# Reading the interface of a minibinder for a DUF5007 protein

The starting design is a 63-residue minibinder that lays a helix and a strand against its target, a DUF5007 domain-containing protein from Bacteroidota. Every structure and binding outcome here comes from prediction rather than measurement.

Target sequence: MKSTIKFFGCALLAIAAAAGCTKVQNGYLSDQIRYIDNPIRIGRGLIQQTDAVSNDGSSAPVTYKLLDIRDAVTHKHADSLDLKYDHYEWLAKFDAKTDTSIDLLNQKRHLVNSPVYSFDTHTGAFTFYGTSVNSPLGTYEFDVSATNENGSKIYKNIATFTLVDTPAYHIGDGGGAWFKDNANDNGDIGVPLVTIERLSLEGTDVILKIVGSDGKPFNPAAGEIIRRGDRSDFQSYAQFHPLVYTDSTMTCNYETTPFPLQQSTYGYLIYYRIPSQFVQFDAGYTPTTDHIYSANPRFQFNIYQSGTYLVTVKLQHVKHI

Starting binder: SEKDEIEDLVFESWDALRKLGLDNDDIKRGKIEKKKDDDGKEYYYVYIYNKNGELKYEFEYEK

This is the structural model for those sequences.
């Protein structure tokens, strides 16, 4: 009894002292810190921010650190996500009324060389950039550490994100008509056939080619493709740079997606007139064949992912002469 | 302008025919006339013809 009581007394003090020293912690850091939206879905090539991580009632402030990102199938470090690309980081929102030149726009942005993502150490949110078009599709797993006044914990495989394929462009509805000079005489030439080819993942150019039914291009540099009245044309959507013309193309450097960046009064529609002296219609489409009827296409498209695109607009039943 | 207004009606007319499935390879010509109703209000009247100049559809638009 004597030695047992002495050891019991010392053991109680040791237990109380150890419990007191280890139990007195500042704050709380949850084991259940997690991403609510898990798995996270990211459109490859889109600018997209994830939700913040849930701190699950952990004592603020909490700071987060991204540790490793791995391919979720191989469990190896995702070397492809370490690659760096140039992209613009925005310091302020774009405003079409005030950002009317590249110099004014550049006051709101700067060029950064970084991976296809950034990680916010205060929120645990990712921002993915349009440069993720260069990254492999698939699912990635990642680790995060969290730190607050209580201490630090590592949350291995806290969530996954999946880079998914997304449409690079969209082709909307259109129309086409012929007009006599006063438009009282008119007719239908059908909806133009619009095709879009992504020539490169690099650059920010849209190259527009307007062709007749046999594929022969009209010449924008020679006035063969003109604006129809006050309607929006391709230039109306060129926010940053004037169009560059060749004998067969009009090129817009759109700088950033989406293109168009803003709607006109006519949405995304592009309207043109091809003057009557440059067009031959299929038989029966016009009352006479004496070249007094203009061709008047309208079409629209959107570019969602960065790159160099060729847009070919084929006027059906109309040939270049 | 009146020319721009007529051009818009041309597109609206052909778009309406296409939406209703009433367009085809033979129906390609139109004419627009300005008319007055019994109260003297102006409106547009649309005529739609085939390639042979035969009238196929007609309808009115309010200005």
């Amino acid at each position: 009894m004597k030695s047992t009581i002495k050891f019991f007394g010392c053991a109680l003090l040791a237990i109380a002292a150890a419990a007191g020293c280890t139990k007195v912690q500042n704050g709380y850091l949850s084991d259940q810190i997690r991403y609510i939206d898990n798995p996270i879905r990211i459109g490859r090539g889109l600018i997209q921010q994830t939700d913040a991580v849930s701190n699950d009632g952990s004592s603020a402030p909490v700071t987060y650190k991204l540790l490793d990102i791995r391919d979720a199938v191989t469990h190896k470090h995702a070397d492809s996500l370490d690659l760096k690309y140039d992209h613009y980081e925005w310091l302020a929102k774009f405003d079409a009324k005030t950002d009317t030149s590249i110099d004014l726009l550049n006051q709101k942005r700067h060029l950064v060389n970084s991976p296809v993502y950034s990680f916010d150490t205060h929120t645990g949110a990712f921002t993915f950039y349009g440069t993720s078009v260069n990254s492999p599709l698939g699912t990635y797993e990642f680790d995060v550490s969290a730190t607050n006044e209580n201490g630090s914990k590592i949350y291995k495989n806290i969530a996954t994100f999946t880079l998914v394929d997304t449409p690079a462009y969209h082709i909307g509805d259109g129309g086409g008509a012929w007009f006599k000079d006063n438009a009282n005489d008119n007719g239908d030439i059908g909806v133009p056939l619009v095709t879009i080819e992504r020539l490169s993942l690099e650059g920010t150019d849209v190259i527009l080619k307007i062709v007749g039914s046999d594929g022969k291009p009209f010449n924008p540099a020679a006035g063969e493709i003109i604006r129809r009245g006050d309607r929006s044309d391709f230039q109306s959507y060129a926010q940053f740079h004037p169009l560059v013309y060749t004998d067969s193309t009009m090129t817009c450097n759109y700088e950033t997606t989406p293109f168009p960046l803003q709607q006109s009064t006519y949405g995304y529609l592009i309207y043109y007139r091809i003057p009557s002296q440059f067009v031959q219609f299929d038989a029966g489409y016009t009352p006479t064949t004496d070249h007094i009827y203009s061709a008047n296409p309208r079409f629209q498209f959107n570019i969602y992912q960065s790159g160099t695109y060729l847009v070919t607009v084929k006027l059906q039943h109309v040939k270049h002469i | 302008s009146e020319k721009d207004e007529i051009e818009d009606l041309v597109f609206e007319s052909w778009d309406a025919l296409r939406k209703l499935g009433l367009d085809n390879d033979d129906i390609k010509r139109g004419k627009i006339e300005k008319k007055k109703d019994d109260d003297g209000k102006e409106y547009y009247y649309v005529y739609i013809y085939n390639k042979n100049g035969e009238l196929k559809y007609e309808f009115e638009y309010e200005k």

On the binder's first helix, V10 and F11 rest against target F179, and W14 hydrogen-bonds to target N186. Binder E7, D8 and D15 form salt bridges with a group of target arginines: R228, R231, R273 and R298. Alongside, the binder's first strand pairs with the target backbone at N184, N186 and D188.

Each candidate makes one mutation in the template, meaning the best design so far.

## I6D

Does the I6D candidate show enhanced affinity over the starting design? No, its predicted affinity is diminished.

On the helix, I6 leans against target A183. The candidate cannot be placed reliably, so its contacts are unknown, but a charged aspartate may be a poor neighbour for alanine's methyl group.

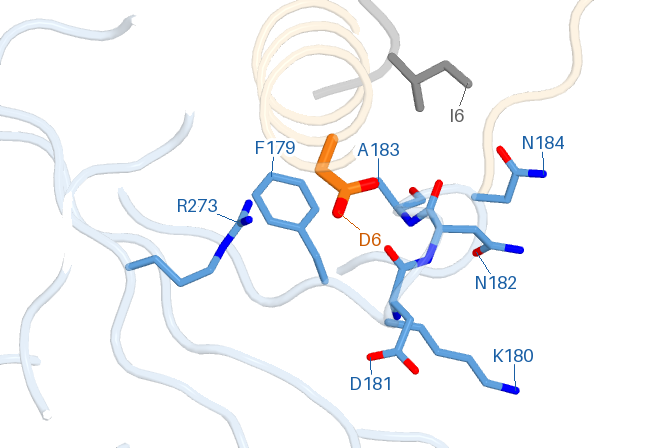
I6D overlaid on the earlier pose near target F179, A183 and R273, with the old side chain gray, the new one orange and target residues blue. The close-ups each come from a single predicted structure, whose polar contacts are dashed; a bond that most other predictions lack is treated as absent in the text.

## D25K

Does D25K strengthen binding to the target? Yes, it strengthens predicted binding, and this candidate becomes the template.

Loop residue D25 only grazes target Y285, and lysine finds no lasting partner. Elsewhere, binder R29 gains a salt bridge to target D185, while binder K28 loses its backbone bond to target D188. These mixed shifts do not clearly explain the gain.

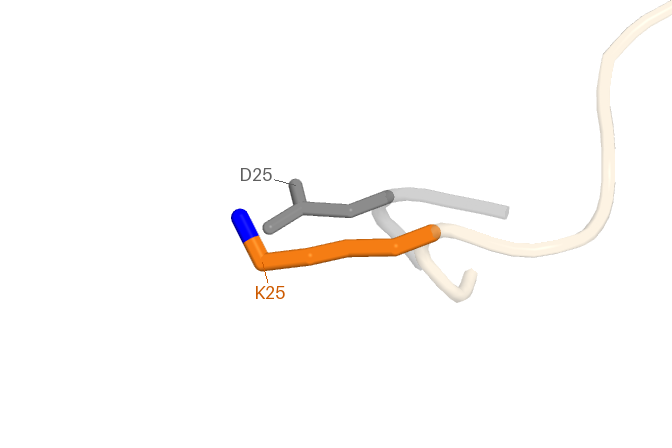
D25K, with no target residue near enough to draw.

## E5D

Suppose E5D is introduced. What happens to binding? It is predicted to improve, and the mutation is kept.

Helix residue E5 hardly reaches target R231, whereas aspartate forms a salt bridge with it. Binder S1 and D4 also gain hydrogen bonds to target D230, although binder I6 and E7 lose some packing. The shorter acid may let the start of the helix settle against this target loop.

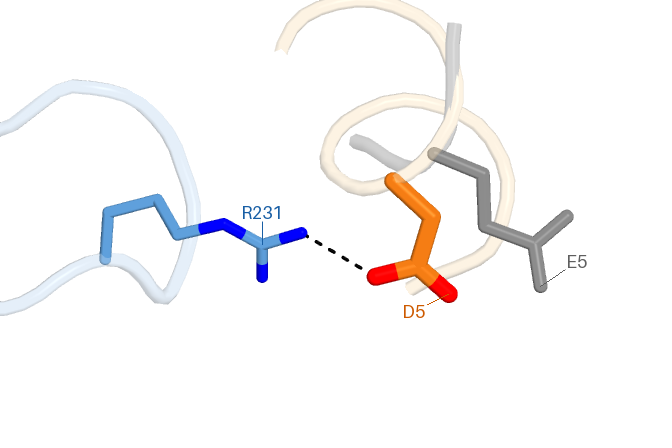
E5D beside target R231.

## D5K

Is the D5K candidate likely to gain or lose affinity? It is expected to lose affinity, so D5 stays.

The salt bridge to target R231 disappears, along with the neighbouring hydrogen bonds to target D230. Lysine makes no stable contact, plausibly because the arginine repels its positive charge.

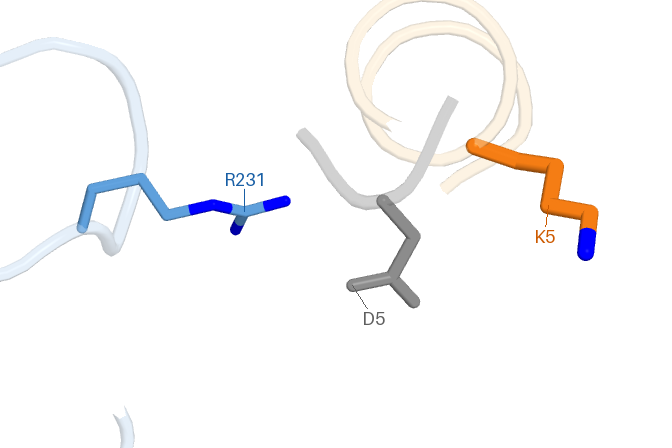
D5K beside target R231.

## V10L

Does V10L improve or worsen binding? It worsens predicted binding greatly.

Valine and leucine both sit against target F179 and N186, so the contacts alone do not explain the drop. Perhaps this part of the helix fits too closely to accommodate a longer side chain.

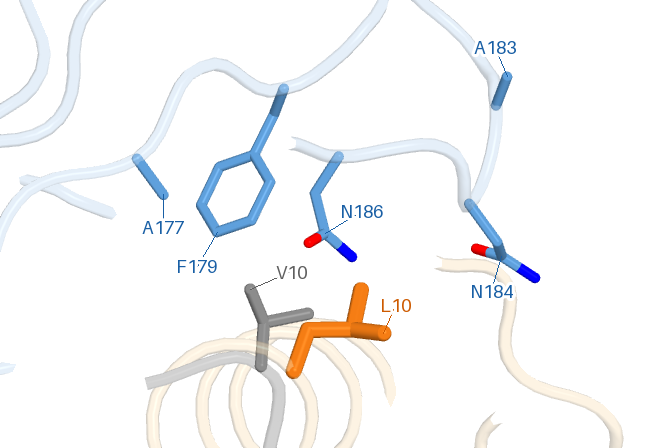
V10L among target A177, F179, A183, N184 and N186.

## D4E

Does the D4E candidate show enhanced affinity over the template? No, its computed affinity is comparable, and D4 stays.

Near the start of the helix, glutamate preserves the packing against target G229 and R231 and the backbone hydrogen bond to R231. It loses aspartate's hydrogen bond to the backbone of target D230, suggesting that this bond is dispensable.

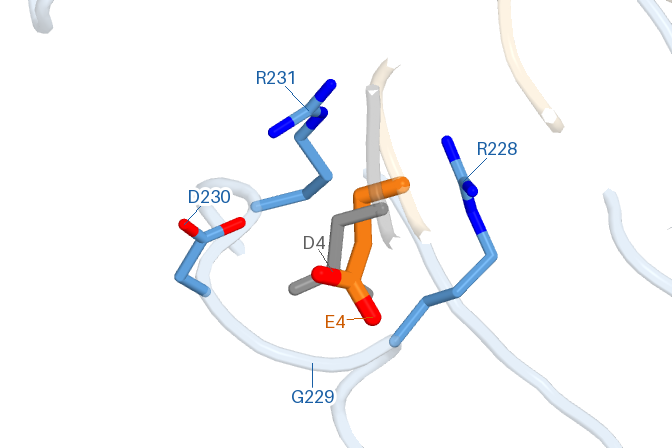
D4E beside target R228, G229, D230 and R231.

## F11M

Does F11M strengthen binding? Yes, modelled binding is stronger, and M11 joins the template.

From the middle of the helix, methionine retains contact with target G176, F179, N296 and R298, gives up G175 and A177, and adds R228. A flexible nonpolar chain may follow the surface of the target's strands better than a rigid ring does.

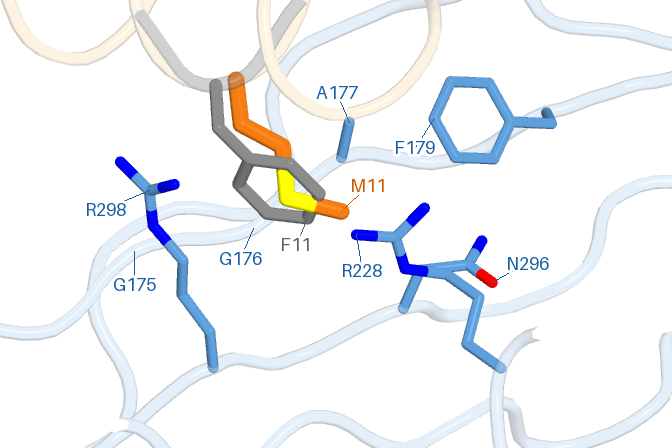
F11M among target G175, G176, A177, F179, R228, N296 and R298.

## W14E

Suppose the helix carries W14E. What happens to binding? It is predicted to weaken sharply.

Tryptophan covers target G187 and D188 and hydrogen-bonds to N186. No dependable arrangement emerges for the candidate. Losing the broad ring while bringing a negative charge near target D188 is a plausible cause.

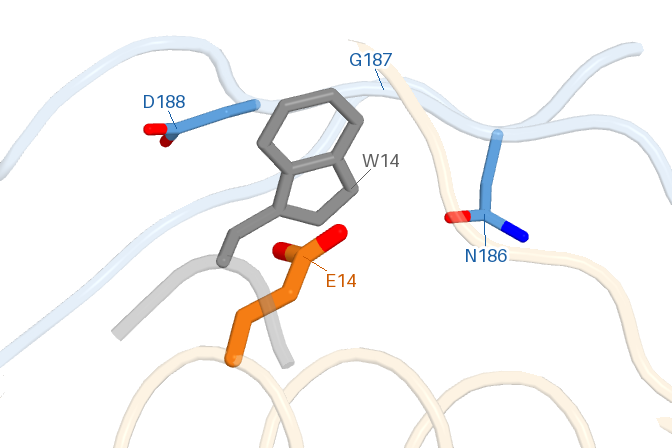
W14E beside target N186, G187 and D188.

## I6W

Should the I6W candidate gain or lose affinity? It is expected to lose a great deal.

In this template, I6 just brushes target A183. Tryptophan reaches target F179 and N184, while binder R29 loses its salt bridge to target D185. The bulky ring may disturb the surrounding fit, so added contact need not be an advantage.

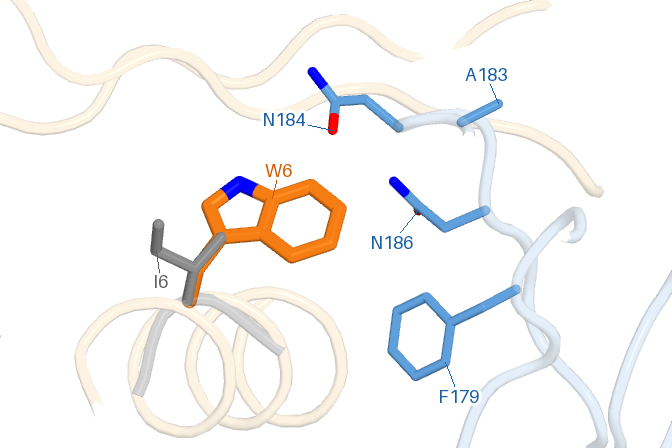
I6W among target F179, A183, N184 and N186.

## E12Q

Does E12Q improve or worsen binding? Neither: the prediction looks neutral, and the template is unchanged.

Helix residue E12 forms a salt bridge with target R298, which glutamine only skims. That bridge appears expendable, perhaps because binder D15 can pair with the same arginine.

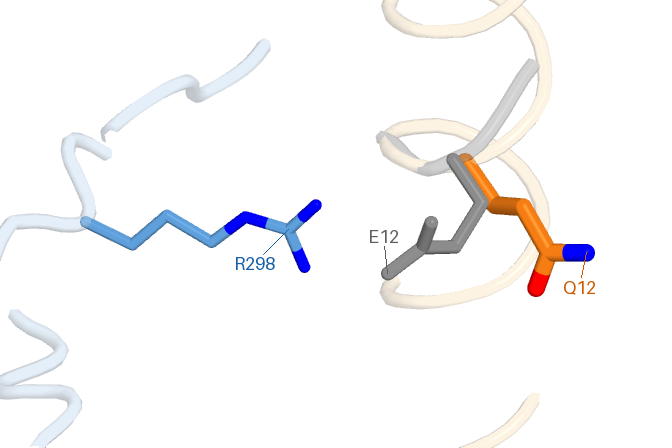
E12Q beside target R298.

## D4R

Does the D4R candidate show enhanced affinity? No, its predicted affinity is greatly diminished.

Aspartate nestles against the target loop from G229 to R231, but arginine holds no persistent contact. Binder S1 also loses its hydrogen bond to target D230. Since glutamate is tolerated here, the likely problem is a long, positive side chain near target R228 and R231, even with acidic D230 close by.

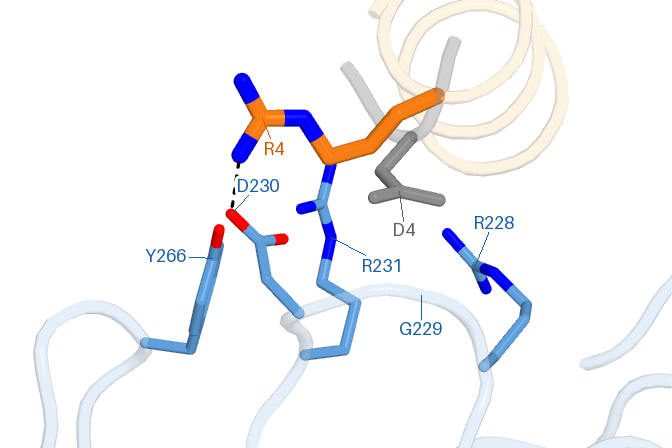
D4R with target R228, G229, D230, R231 and Y266.

## D5S

Does D5S strengthen binding? No, computed binding gets weaker.

Serine replaces the salt bridge to target R231 with a hydrogen bond. Taken with glutamate and lysine, this suggests that binder position 5 benefits from being both short and negatively charged.

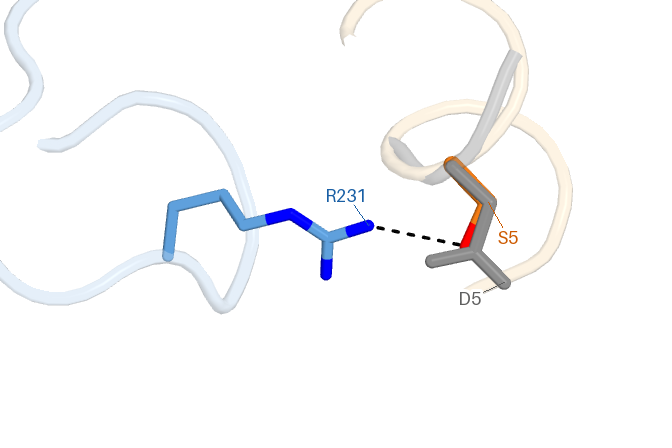
D5S beside target R231.

## I6N

Suppose I6N is introduced. How does binding respond? It is expected to weaken substantially.

Isoleucine's faint contact with target A183 vanishes, which seems too little to explain so large a loss. With aspartate and tryptophan also faring poorly, a medium-sized nonpolar residue may best support the helix or its placement.

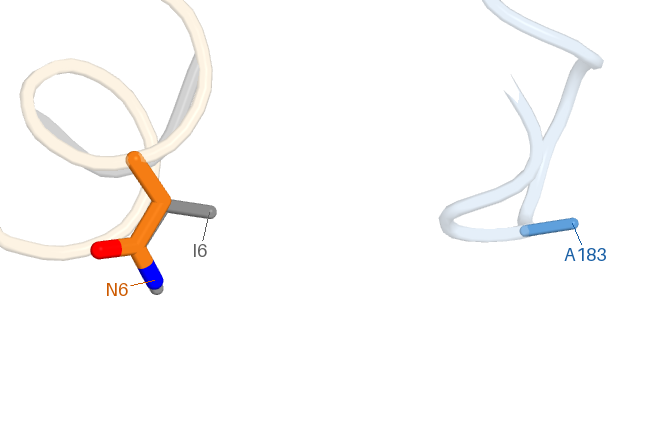
I6N beside target A183.

## K31A

Is the K31A candidate likely to gain or lose affinity? It is predicted to lose affinity.

On the binder's strand, K31 lightly touches target N184, D185 and N186. Alanine still brushes the asparagines but no longer reaches D185. Losing a loose attraction to that acid may be the cost, despite a new salt bridge between binder K19 and target D173.

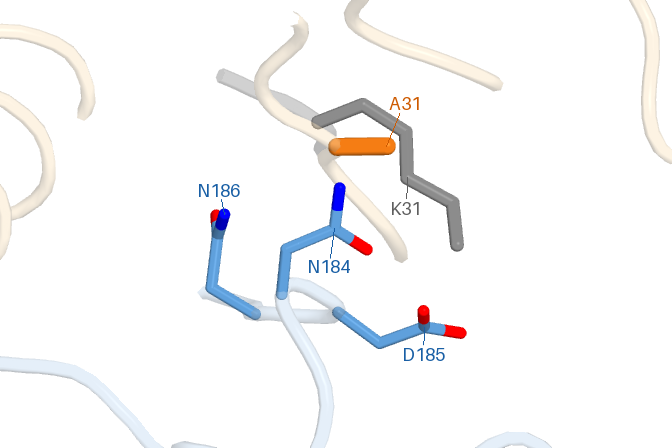
K31A beside target N184, D185 and N186.

## D23L

Does D23L improve or worsen binding? It improves modelled binding and is carried forward.

Loop residue D23 holds a negative charge close to target D188. Leucine scarcely meets that residue, so the benefit probably comes from relieving repulsion. Binder M11 also picks up contact with target A177.

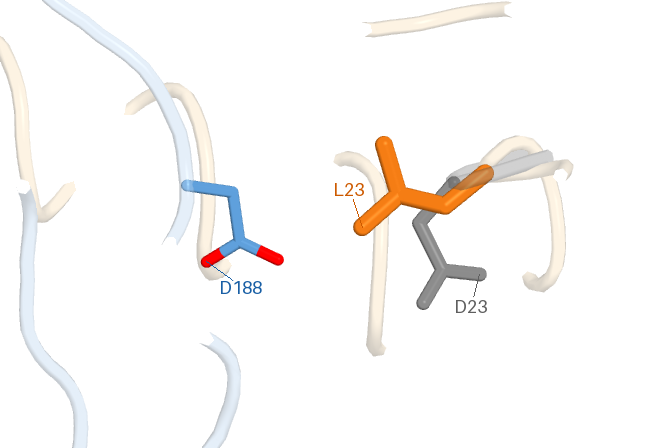
D23L beside target D188.

## E5D, F11M, D23L and D25K together

The best design overall combines these mutations. Its predicted binding is far better than that of the starting design, and its interface is modelled with confidence.

Final binder: SEKDDIEDLVMESWDALRKLGLLNKDIKRGKIEKKKDDDGKEYYYVYIYNKNGELKYEFEYEK

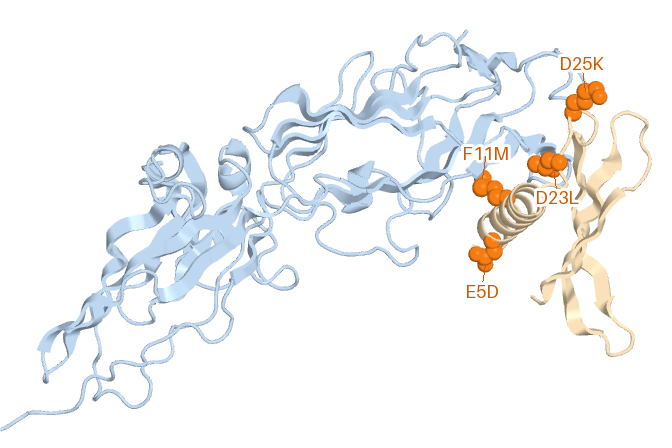
The whole final complex, with the target pale blue, the binder pale orange and side chains that differ from the start as orange spheres.

## What the target wants

The predictions favor a helix that offers acids to the target's arginines: D5 to R231, E7 to R228 and R273, D8 to R228 and R231, and D15 to R298. Aspartate does best among the residues tried at binder position 5, while position 4 accepts either acid.

Around target F179, they favor carefully sized nonpolar side chains on the binder: isoleucine at 6, compact valine at 10 and flexible methionine at 11. Binder W14 supplies a broad ring over target G187 and D188. The binder's strand pairs with the target backbone through G30 and I32, keeping basic R29 and K31 near target D185.

The predictions argue against positive charge at binder positions 4 and 5, extra bulk at 6 and 10, polar residues at 6, and acids at 14 and 23, near target D188.